The target is immunity protein 53 of a polymorphic toxin system.

Target sequence: MTVWNLLDLDRALRQSWAADTCSPDNQDDWRPENPALGQCDITALLINDLLGGELMVGEVYLDGAQHGYHWWNRLPSGVELDLTREQFLRGETLSAIRRVVRPPGLRRRVEEYLLLRERVAARLGPLPEPAA

Starting minibinder sequence: RRRSVSADGVDIVVADGTLTVRADKMAPNSTRRVRIDGITIEVELEEVSDDEVDLWARFSRGADSVIVLKLRVSKDDPSPVARLPASLVGLA

Folding the sequences together gives this model.
């Protein structure tokens, strides 16, 4: 059992997201007024490590063209949690939504993930180790 | 200790460490708001297709951030119900 709830986690994440955790494709556009920009993949990985469940992925569309992918979480209860959806300010939509079972370990943006995890732990206290 | 609140088509129960949000009588695309233990829960059913609805639950405490949770439910199920650990949303 953790000593924090999802409201605490959301606050800690918002205070931890920065340009140095933002995806490279979005770093030049990152601003403190939209802190979730470019954060969805590492945030989903962290939440998956903390709460278990599955990853969700969808294709992002704007004006009929695909603008990348969006990642979020499906918790073990079946409920979905998406703390970075707010990054989309221009009426983006999602399609081709699917569940993904996460492979073990980290494969991309390892430095950004570890930095985010460290900042969240500094705010909430030690975080549980990822499930095996 | 069981706690429950109801608002016109929505029942919220906290029992045995579980929060249950039951929306049996809500009209599609309608919203209901209840409070329990200082947490405001806004529940909405959103029609997604002929076969599915999304049950949305938005949790807030005062001016703090809002946590938005979603459960996709088949219209063939007799009752849209979301269940989760109550402690995850700050309910004991």
């Amino acid at each position: 059992m953790t000593v924090w709830n999802l409201l605490d986690l959301d606050r800690a994440l918002r205070q931890s997201w920065a340009a140095d955790t933002c995806s490279p494709d979005n770093q030049d556009d990152w601003r403190p007024e939209n802190p979730a920009l470019g954060q969805c993949d590492i945030t989903a990985l962290l939440i998956n490590d903390l709460l278990g469940g599955e990853l969700m992925v969808g294709e992002v569309y704007l004006d009929g063209a695909q603008h990348g992918y969006h990642w979020w979480n499906r918790l073990p209860s079946g409920v979905e949690l998406d703390l970075t959806r707010e990054q989309f300010l221009r009426g983006e939509t999602l399609s081709a939504i699917r569940r993904v079972v996460r492979p073990p370990g980290l494969r991309r943006r390892v430095e950004e993930y570890l930095l985010l995890r460290e900042r969240v732990a500094a705010r909430l206290g030690p975080l549980p180790e990822p499930a095996a | 200790r069981r706690r429950s609140v109801s608002a016109d088509g929505v029942d919220i129960v906290v029992a045995d460490g579980t929060l249950t949000v039951r929306a049996d009588k809500m009209a599609p695309n309608s919203t209901r708001r209840v409070r329990i233990d200082g947490i405001t829960i806004e529940v909405e059913l959103e029609e997604v297709s002929d076969d599915e609805v999304d049950l949305w639950a938005r949790f807030s405490r005062g001016a703090d951030s809002v946590i938005v949770l979603k459960l996709r439910v088949s219209k063939d199920d007799p009752s849209p119900v979301a269940r989760l650990p109550a402690s995850l949303v700050g309910l004991a």

All structures and binding effects described here come from computation, not from measurement.

Taking the starting binder as the parent, is the predicted effect of F59Q on affinity positive, negative, or null?

Result: Negative. Phe59, on a binder strand, only grazes the target's Leu7. Gln59 makes a hydrogen bond to the target's Arg11, but the binder also docks in a different pose. The new bond therefore belongs to another arrangement and cannot be counted as a simple addition to the old interface.

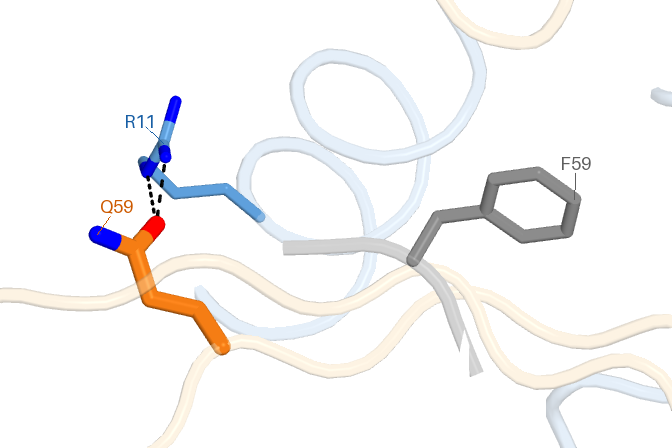
F59Q near target Arg11, with the old binder laid onto the new pose; the old side chain is gray, the new one orange and target residues blue. Only one of the repeated predictions is pictured each time, with dashes for its possible hydrogen bonds; the text follows the consensus of the predictions, so the two can differ.

After V89F, is the binder expected to bind the target more or less avidly?

Result: Less avidly, it seems. Val89 lies in a binder loop, just brushing the target's Asn5 and Leu7. Phe89 packs against the target's Leu6, and binder Leu84 comes to rest on target Val79. These added contacts do not explain the decline, though the loop may accommodate a large ring poorly.

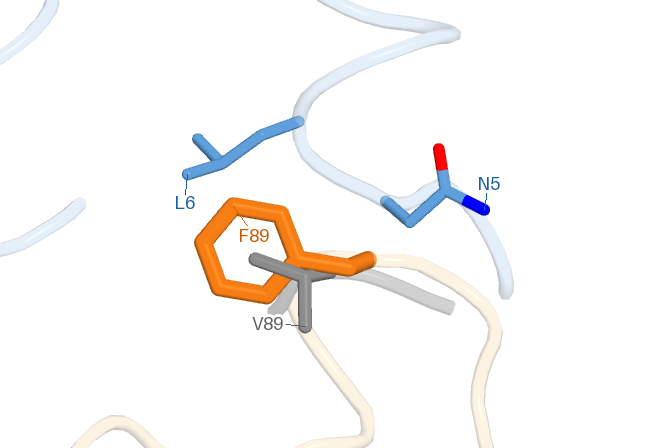
V89F with target Asn5 and Leu6.

How would you classify the modelled effect of R61L on affinity: enhancing, neutral, or detrimental?

Result: Neutral. Arg61, in a binder loop, makes only glancing contact with the target's Asn5 and Leu7. Leu61 packs against Leu7, a natural pairing of two hydrophobic side chains, but one that apparently adds little here. The parent keeps its arginine.

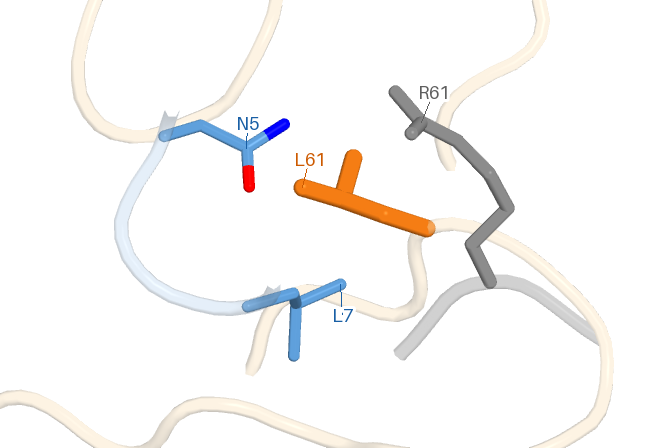
R61L with target Asn5 and Leu7.

Is K70I predicted to favour or disfavour binding to the target?

Result: It does neither. Lys70 sits on a binder strand and engages Glu80, on a target strand, through a backbone-to-backbone hydrogen bond, side-chain packing and a salt bridge. Ile70 retains only the backbone bond. The charge pair seems dispensable, perhaps because water competes well for charged groups on a protein surface.

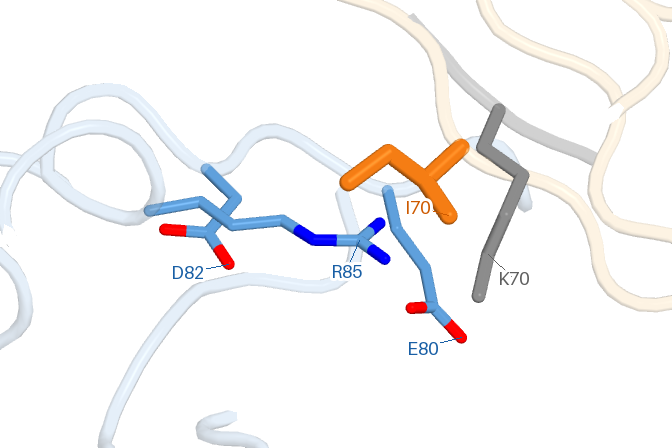
K70I with target Glu80, Asp82 and Arg85.

Would you expect the S65A variant to bind more tightly or more loosely than the parent?

Result: More loosely, by prediction. Ser65, in a binder loop, lightly touches Leu7 and Asp10 on a target helix. Ala65 packs against Leu7, so the contacts show no obvious loss. The mutation does remove a hydroxyl group, which might help to shape the loop or keep it comfortable in water.

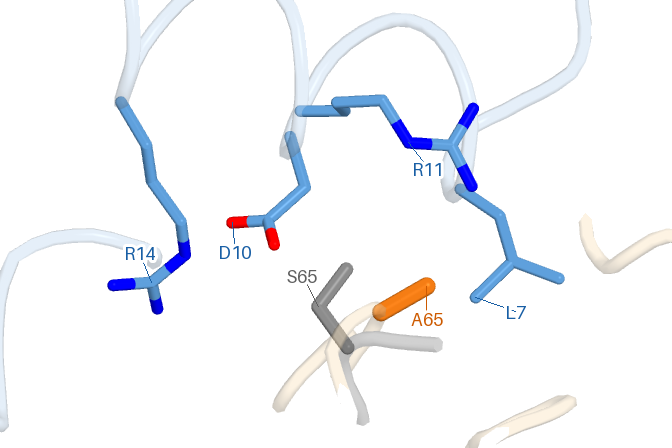
S65A with target Leu7, Asp10, Arg11 and Arg14.

Does L88W weaken predicted binding?

Result: Yes, it does. Leu88, in a binder loop, packs against the target's Leu6 and shares a backbone hydrogen bond with it. Trp88 keeps both interactions and extends to the target's Leu75 and Ser77, while binder Ser65 gains a hydrogen bond to the backbone of target Leu7. The bulky indole reaches more of the target, but may fit the site awkwardly. Leucine stays in the parent.

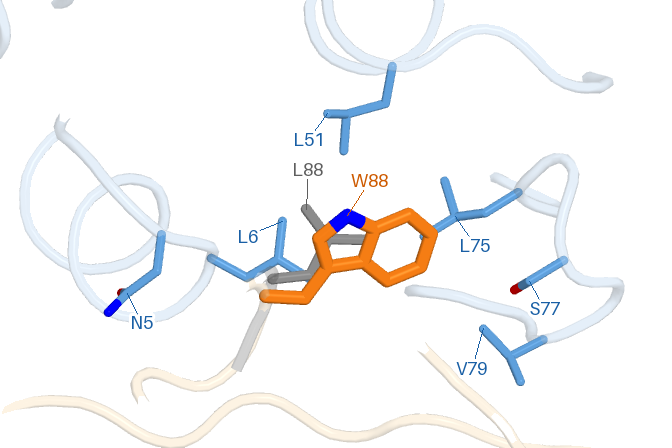
L88W with target Asn5, Leu6, Leu51, Leu75, Ser77 and Val79.

Is the computed effect of A82V on affinity positive, negative, or null?

Result: Null. Ala82, on a binder strand, only skims the target's Val79, and Val82 does the same. Two extra methyl groups create no real packing, which suggests that this position is peripheral to the interface.

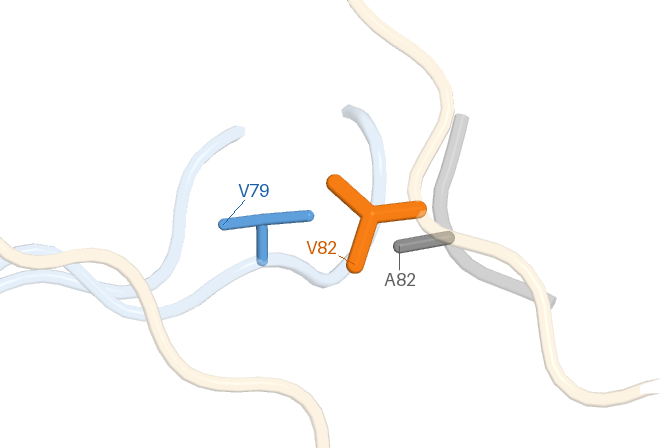
A82V with target Val79.

After L88Q, should the binder hold the target more or less avidly?

Result: More avidly, the prediction says. Like the leucine it replaces, Gln88 packs against the target's Leu6 and keeps the backbone hydrogen bond to it. Elsewhere, binder Ser65 now packs against target Leu7.

Leucine, tryptophan and glutamine all make that backbone bond, so it cannot account for their differences. One reading is that the site suits a slender, flexible side chain that can lie against Leu6 while offering a polar tip to water. The L88Q variant becomes the parent.

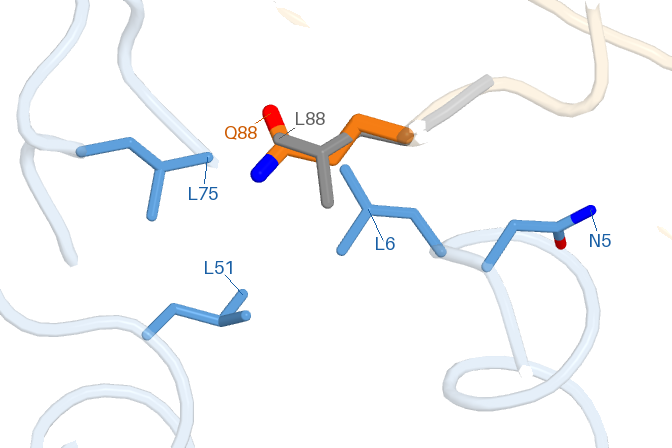
L88Q with target Asn5, Leu6, Leu51 and Leu75.

Is the predicted effect of V66S on affinity enhancing, neutral, or detrimental?

Result: Enhancing. Val66, in a binder loop, has only slight contact with the target's Leu7 and Asp10, and so does Ser66. Neighbouring Ser65 even loses its recent packing against Leu7, so the contacts do not explain the gain. A small polar residue may simply suit this loop better than a branched hydrophobic one. The mutation is carried forward, making L88Q+V66S the parent.

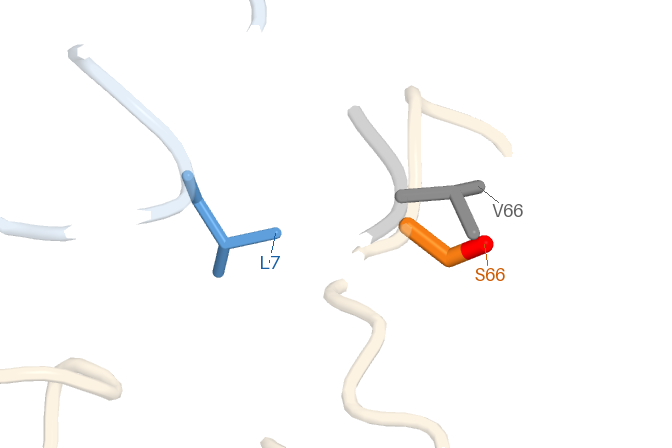
V66S with target Leu7.

Does L84R favour or disfavour binding in the model?

Result: It strongly disfavours binding. Leu84, on a binder strand, just grazes the target's Ser77, and Arg84 forms a hydrogen bond to that residue. Binder Ser65 gains packing and a hydrogen bond with target Leu7, and the backbone of binder Ser66 bonds to target Asp10. However, binder Leu71 no longer packs against target Gly78.

Placing a long, charged side chain where a hydrophobic one stood may disturb the binder's own packing or the seating of its strands. The new hydrogen bonds evidently do not compensate.

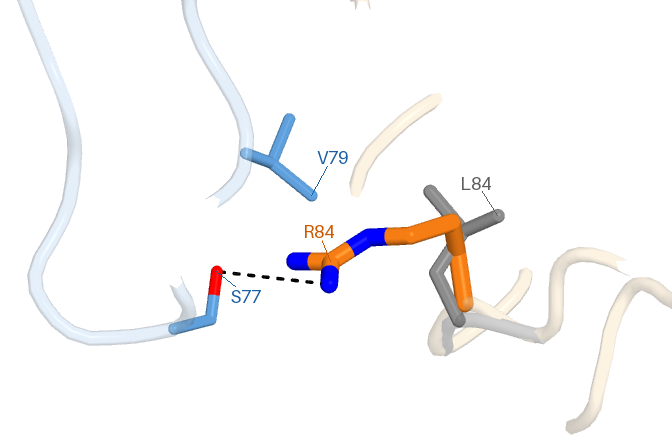
L84R with target Ser77 and Val79, the old binder laid onto the new pose.

Is the L69V variant expected to bind more tightly or more loosely than the parent?

Result: Neither; it is predicted to bind about as well. Leu69, on the binder strand that pairs with the target, rests on a hydrophobic patch formed by the target's Leu6, Val79 and Leu81. The shorter Val69 packs only against Val79, and binder Leu71 loses its packing with target Gly78 and Val79. The contacts do not show why this costs so little, but a smaller aliphatic residue is apparently tolerated. Leu69 is retained.

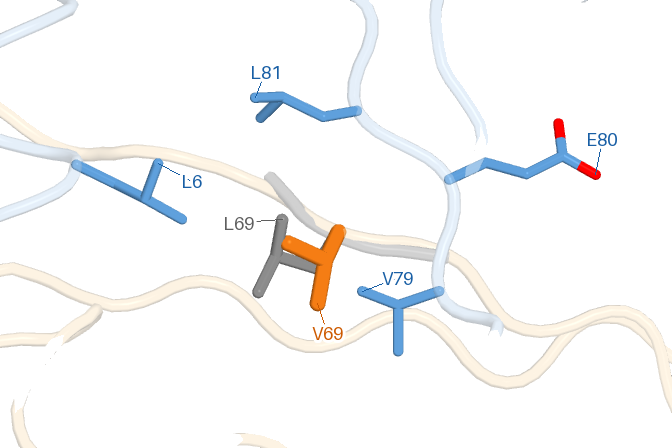
L69V with target Leu6, Val79, Glu80 and Leu81.

Does D64E weaken binding in the prediction?

Result: No, binding looks unaffected. Asp64, in a binder loop, is only marginally in contact with the target's Arg11. Glutamate carries the same negative charge on a longer arm, yet Glu64 remains just as marginal and forms no salt bridge.

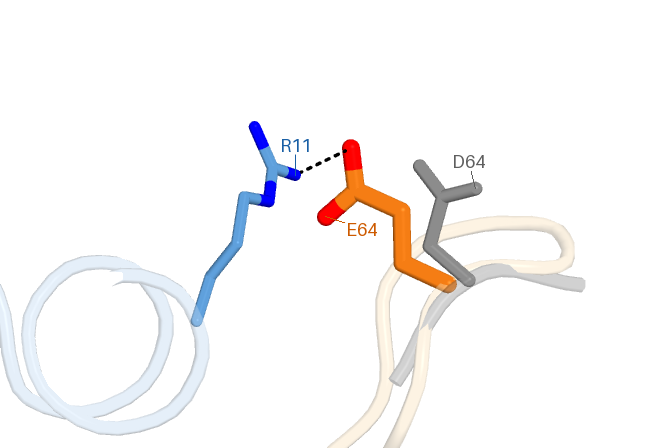
D64E with target Arg11.

Is the modelled effect of K70M on affinity positive, negative, or null?

Result: Null. Met70 preserves the backbone hydrogen bond and the packing that Lys70 makes with the target's Glu80, giving up only the salt bridge. Lysine, isoleucine and methionine thus perform alike. Their shared feature is the backbone bond, which suggests that strand pairing matters more here than the side chain does.

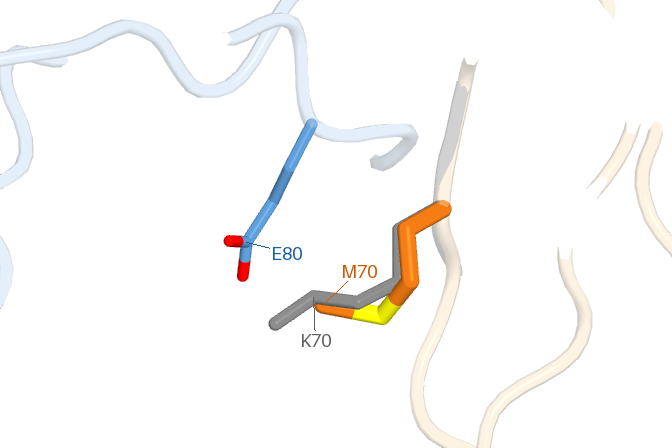
K70M with target Glu80.

After L69Y, is the binder predicted to bind more or less avidly?

Result: Far less avidly, it seems. Tyr69 packs against the same target residues as Leu69, namely Leu6, Val79 and Leu81. Around it the interface shifts, and binder Leu71 comes away from target Gly78. Meanwhile, binder Ser65 and Ser66 gain hydrogen bonds to target Leu7 and Asp10, respectively, and binder Ile67 reaches target Leu83.

Since valine is tolerated here, the likely problem is a ring too large for the patch, or a hydroxyl poorly suited to it. The lost Gly78 contact cannot be the whole explanation, because L69V loses it too.

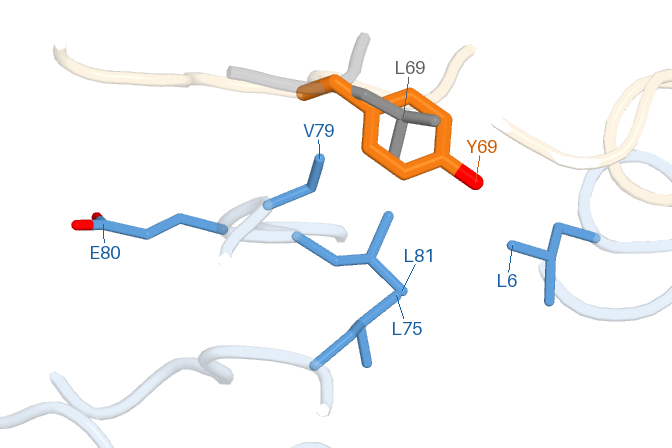
L69Y with target Leu6, Leu75, Val79, Glu80 and Leu81.

Would you class the computed effect of G90E on affinity as enhancing, neutral, or detrimental?

Result: Detrimental. Gly90, in a loop near the binder's C terminus, scarcely meets the target's Asn5. Glu90 hydrogen-bonds to Asn5 and packs against both it and Leu7, while binder Ile67 gains packing with target Leu81 and Leu83. But the new carboxylate sits close to the target's Asp8. Repulsion between the two negative charges may outweigh the gains, and losing glycine's backbone freedom could add to the cost.

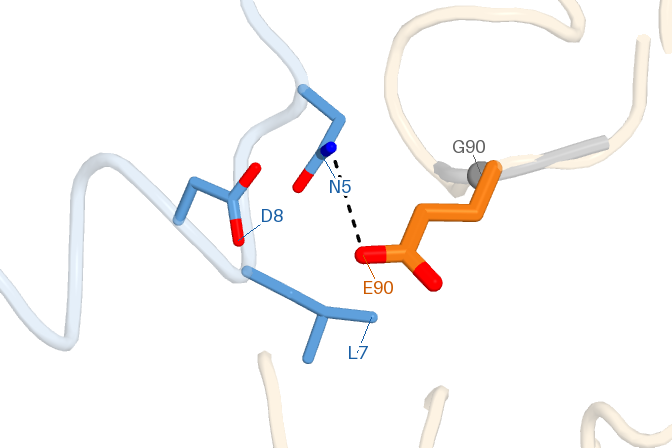
G90E with target Asn5, Leu7 and Asp8.

Is L71Y expected to favour or disfavour binding?

Result: It does neither. Leu71, on the binder's pairing strand, lies against the target's Gly78 and Val79, and Tyr71 covers the same residues. This position seems to have room for a ring that position 69 does not accept, although the ring brings no predicted benefit. The parent is unchanged.

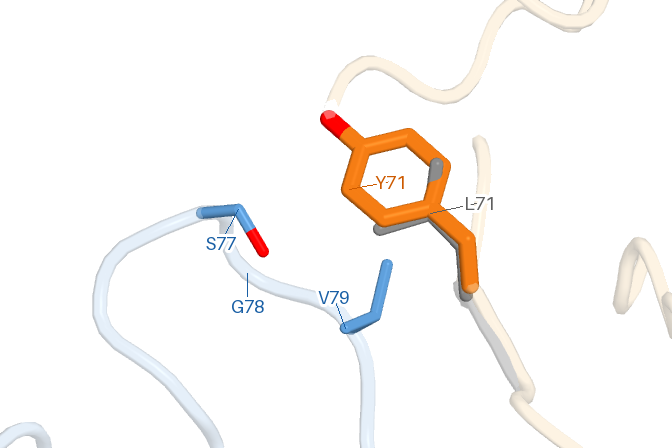
L71Y with target Ser77, Gly78 and Val79.

The best design overall is L88Q+V66S, which is predicted to bind far better than the starting binder and has a confidently modelled interface.

Final sequence: RRRSVSADGVDIVVADGTLTVRADKMAPNSTRRVRIDGITIEVELEEVSDDEVDLWARFSRGADSSIVLKLRVSKDDPSPVARLPASQVGLA

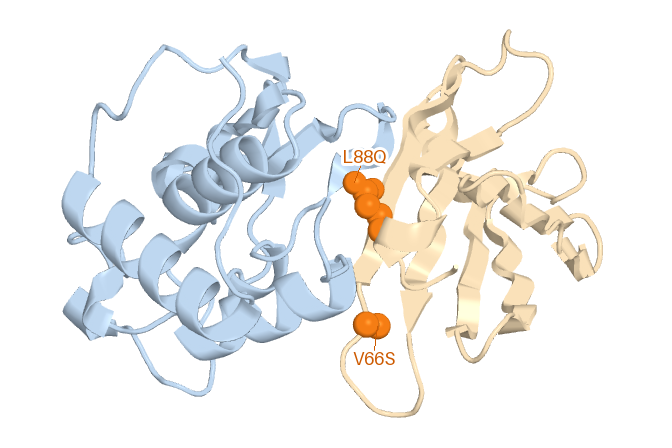
The whole final complex, with the target pale blue, the binder pale orange and the side chains that differ from the start as orange spheres.

For this target, the predictions favour a binder strand that pairs with the backbone of target Glu80 and lays hydrophobic side chains on the neighbouring surface. Binder Ile67, which is never varied, packs against target Leu6, Leu7 and Asp10. Position 69 meets target Leu6, Val79 and Leu81, and is best kept aliphatic, as leucine or valine. Position 70 supplies the backbone bond and needs no positive charge. Position 71 covers target Gly78 and Val79 with either leucine or tyrosine. A second backbone bond joins binder position 88 to target Leu6, and here glutamine is preferred to leucine, and leucine to tryptophan.

Around these anchors, the predictions favour serine at binder positions 65 and 66, and keeping Phe59, Leu84, Val89 and Gly90. They argue against aromatic rings at 69, 88 and 89, arginine at 84, and a negative charge beside the target's Asp8. Extra contacts alone are a poor guide, since several variants gain packing or hydrogen bonds and are still predicted to bind more weakly.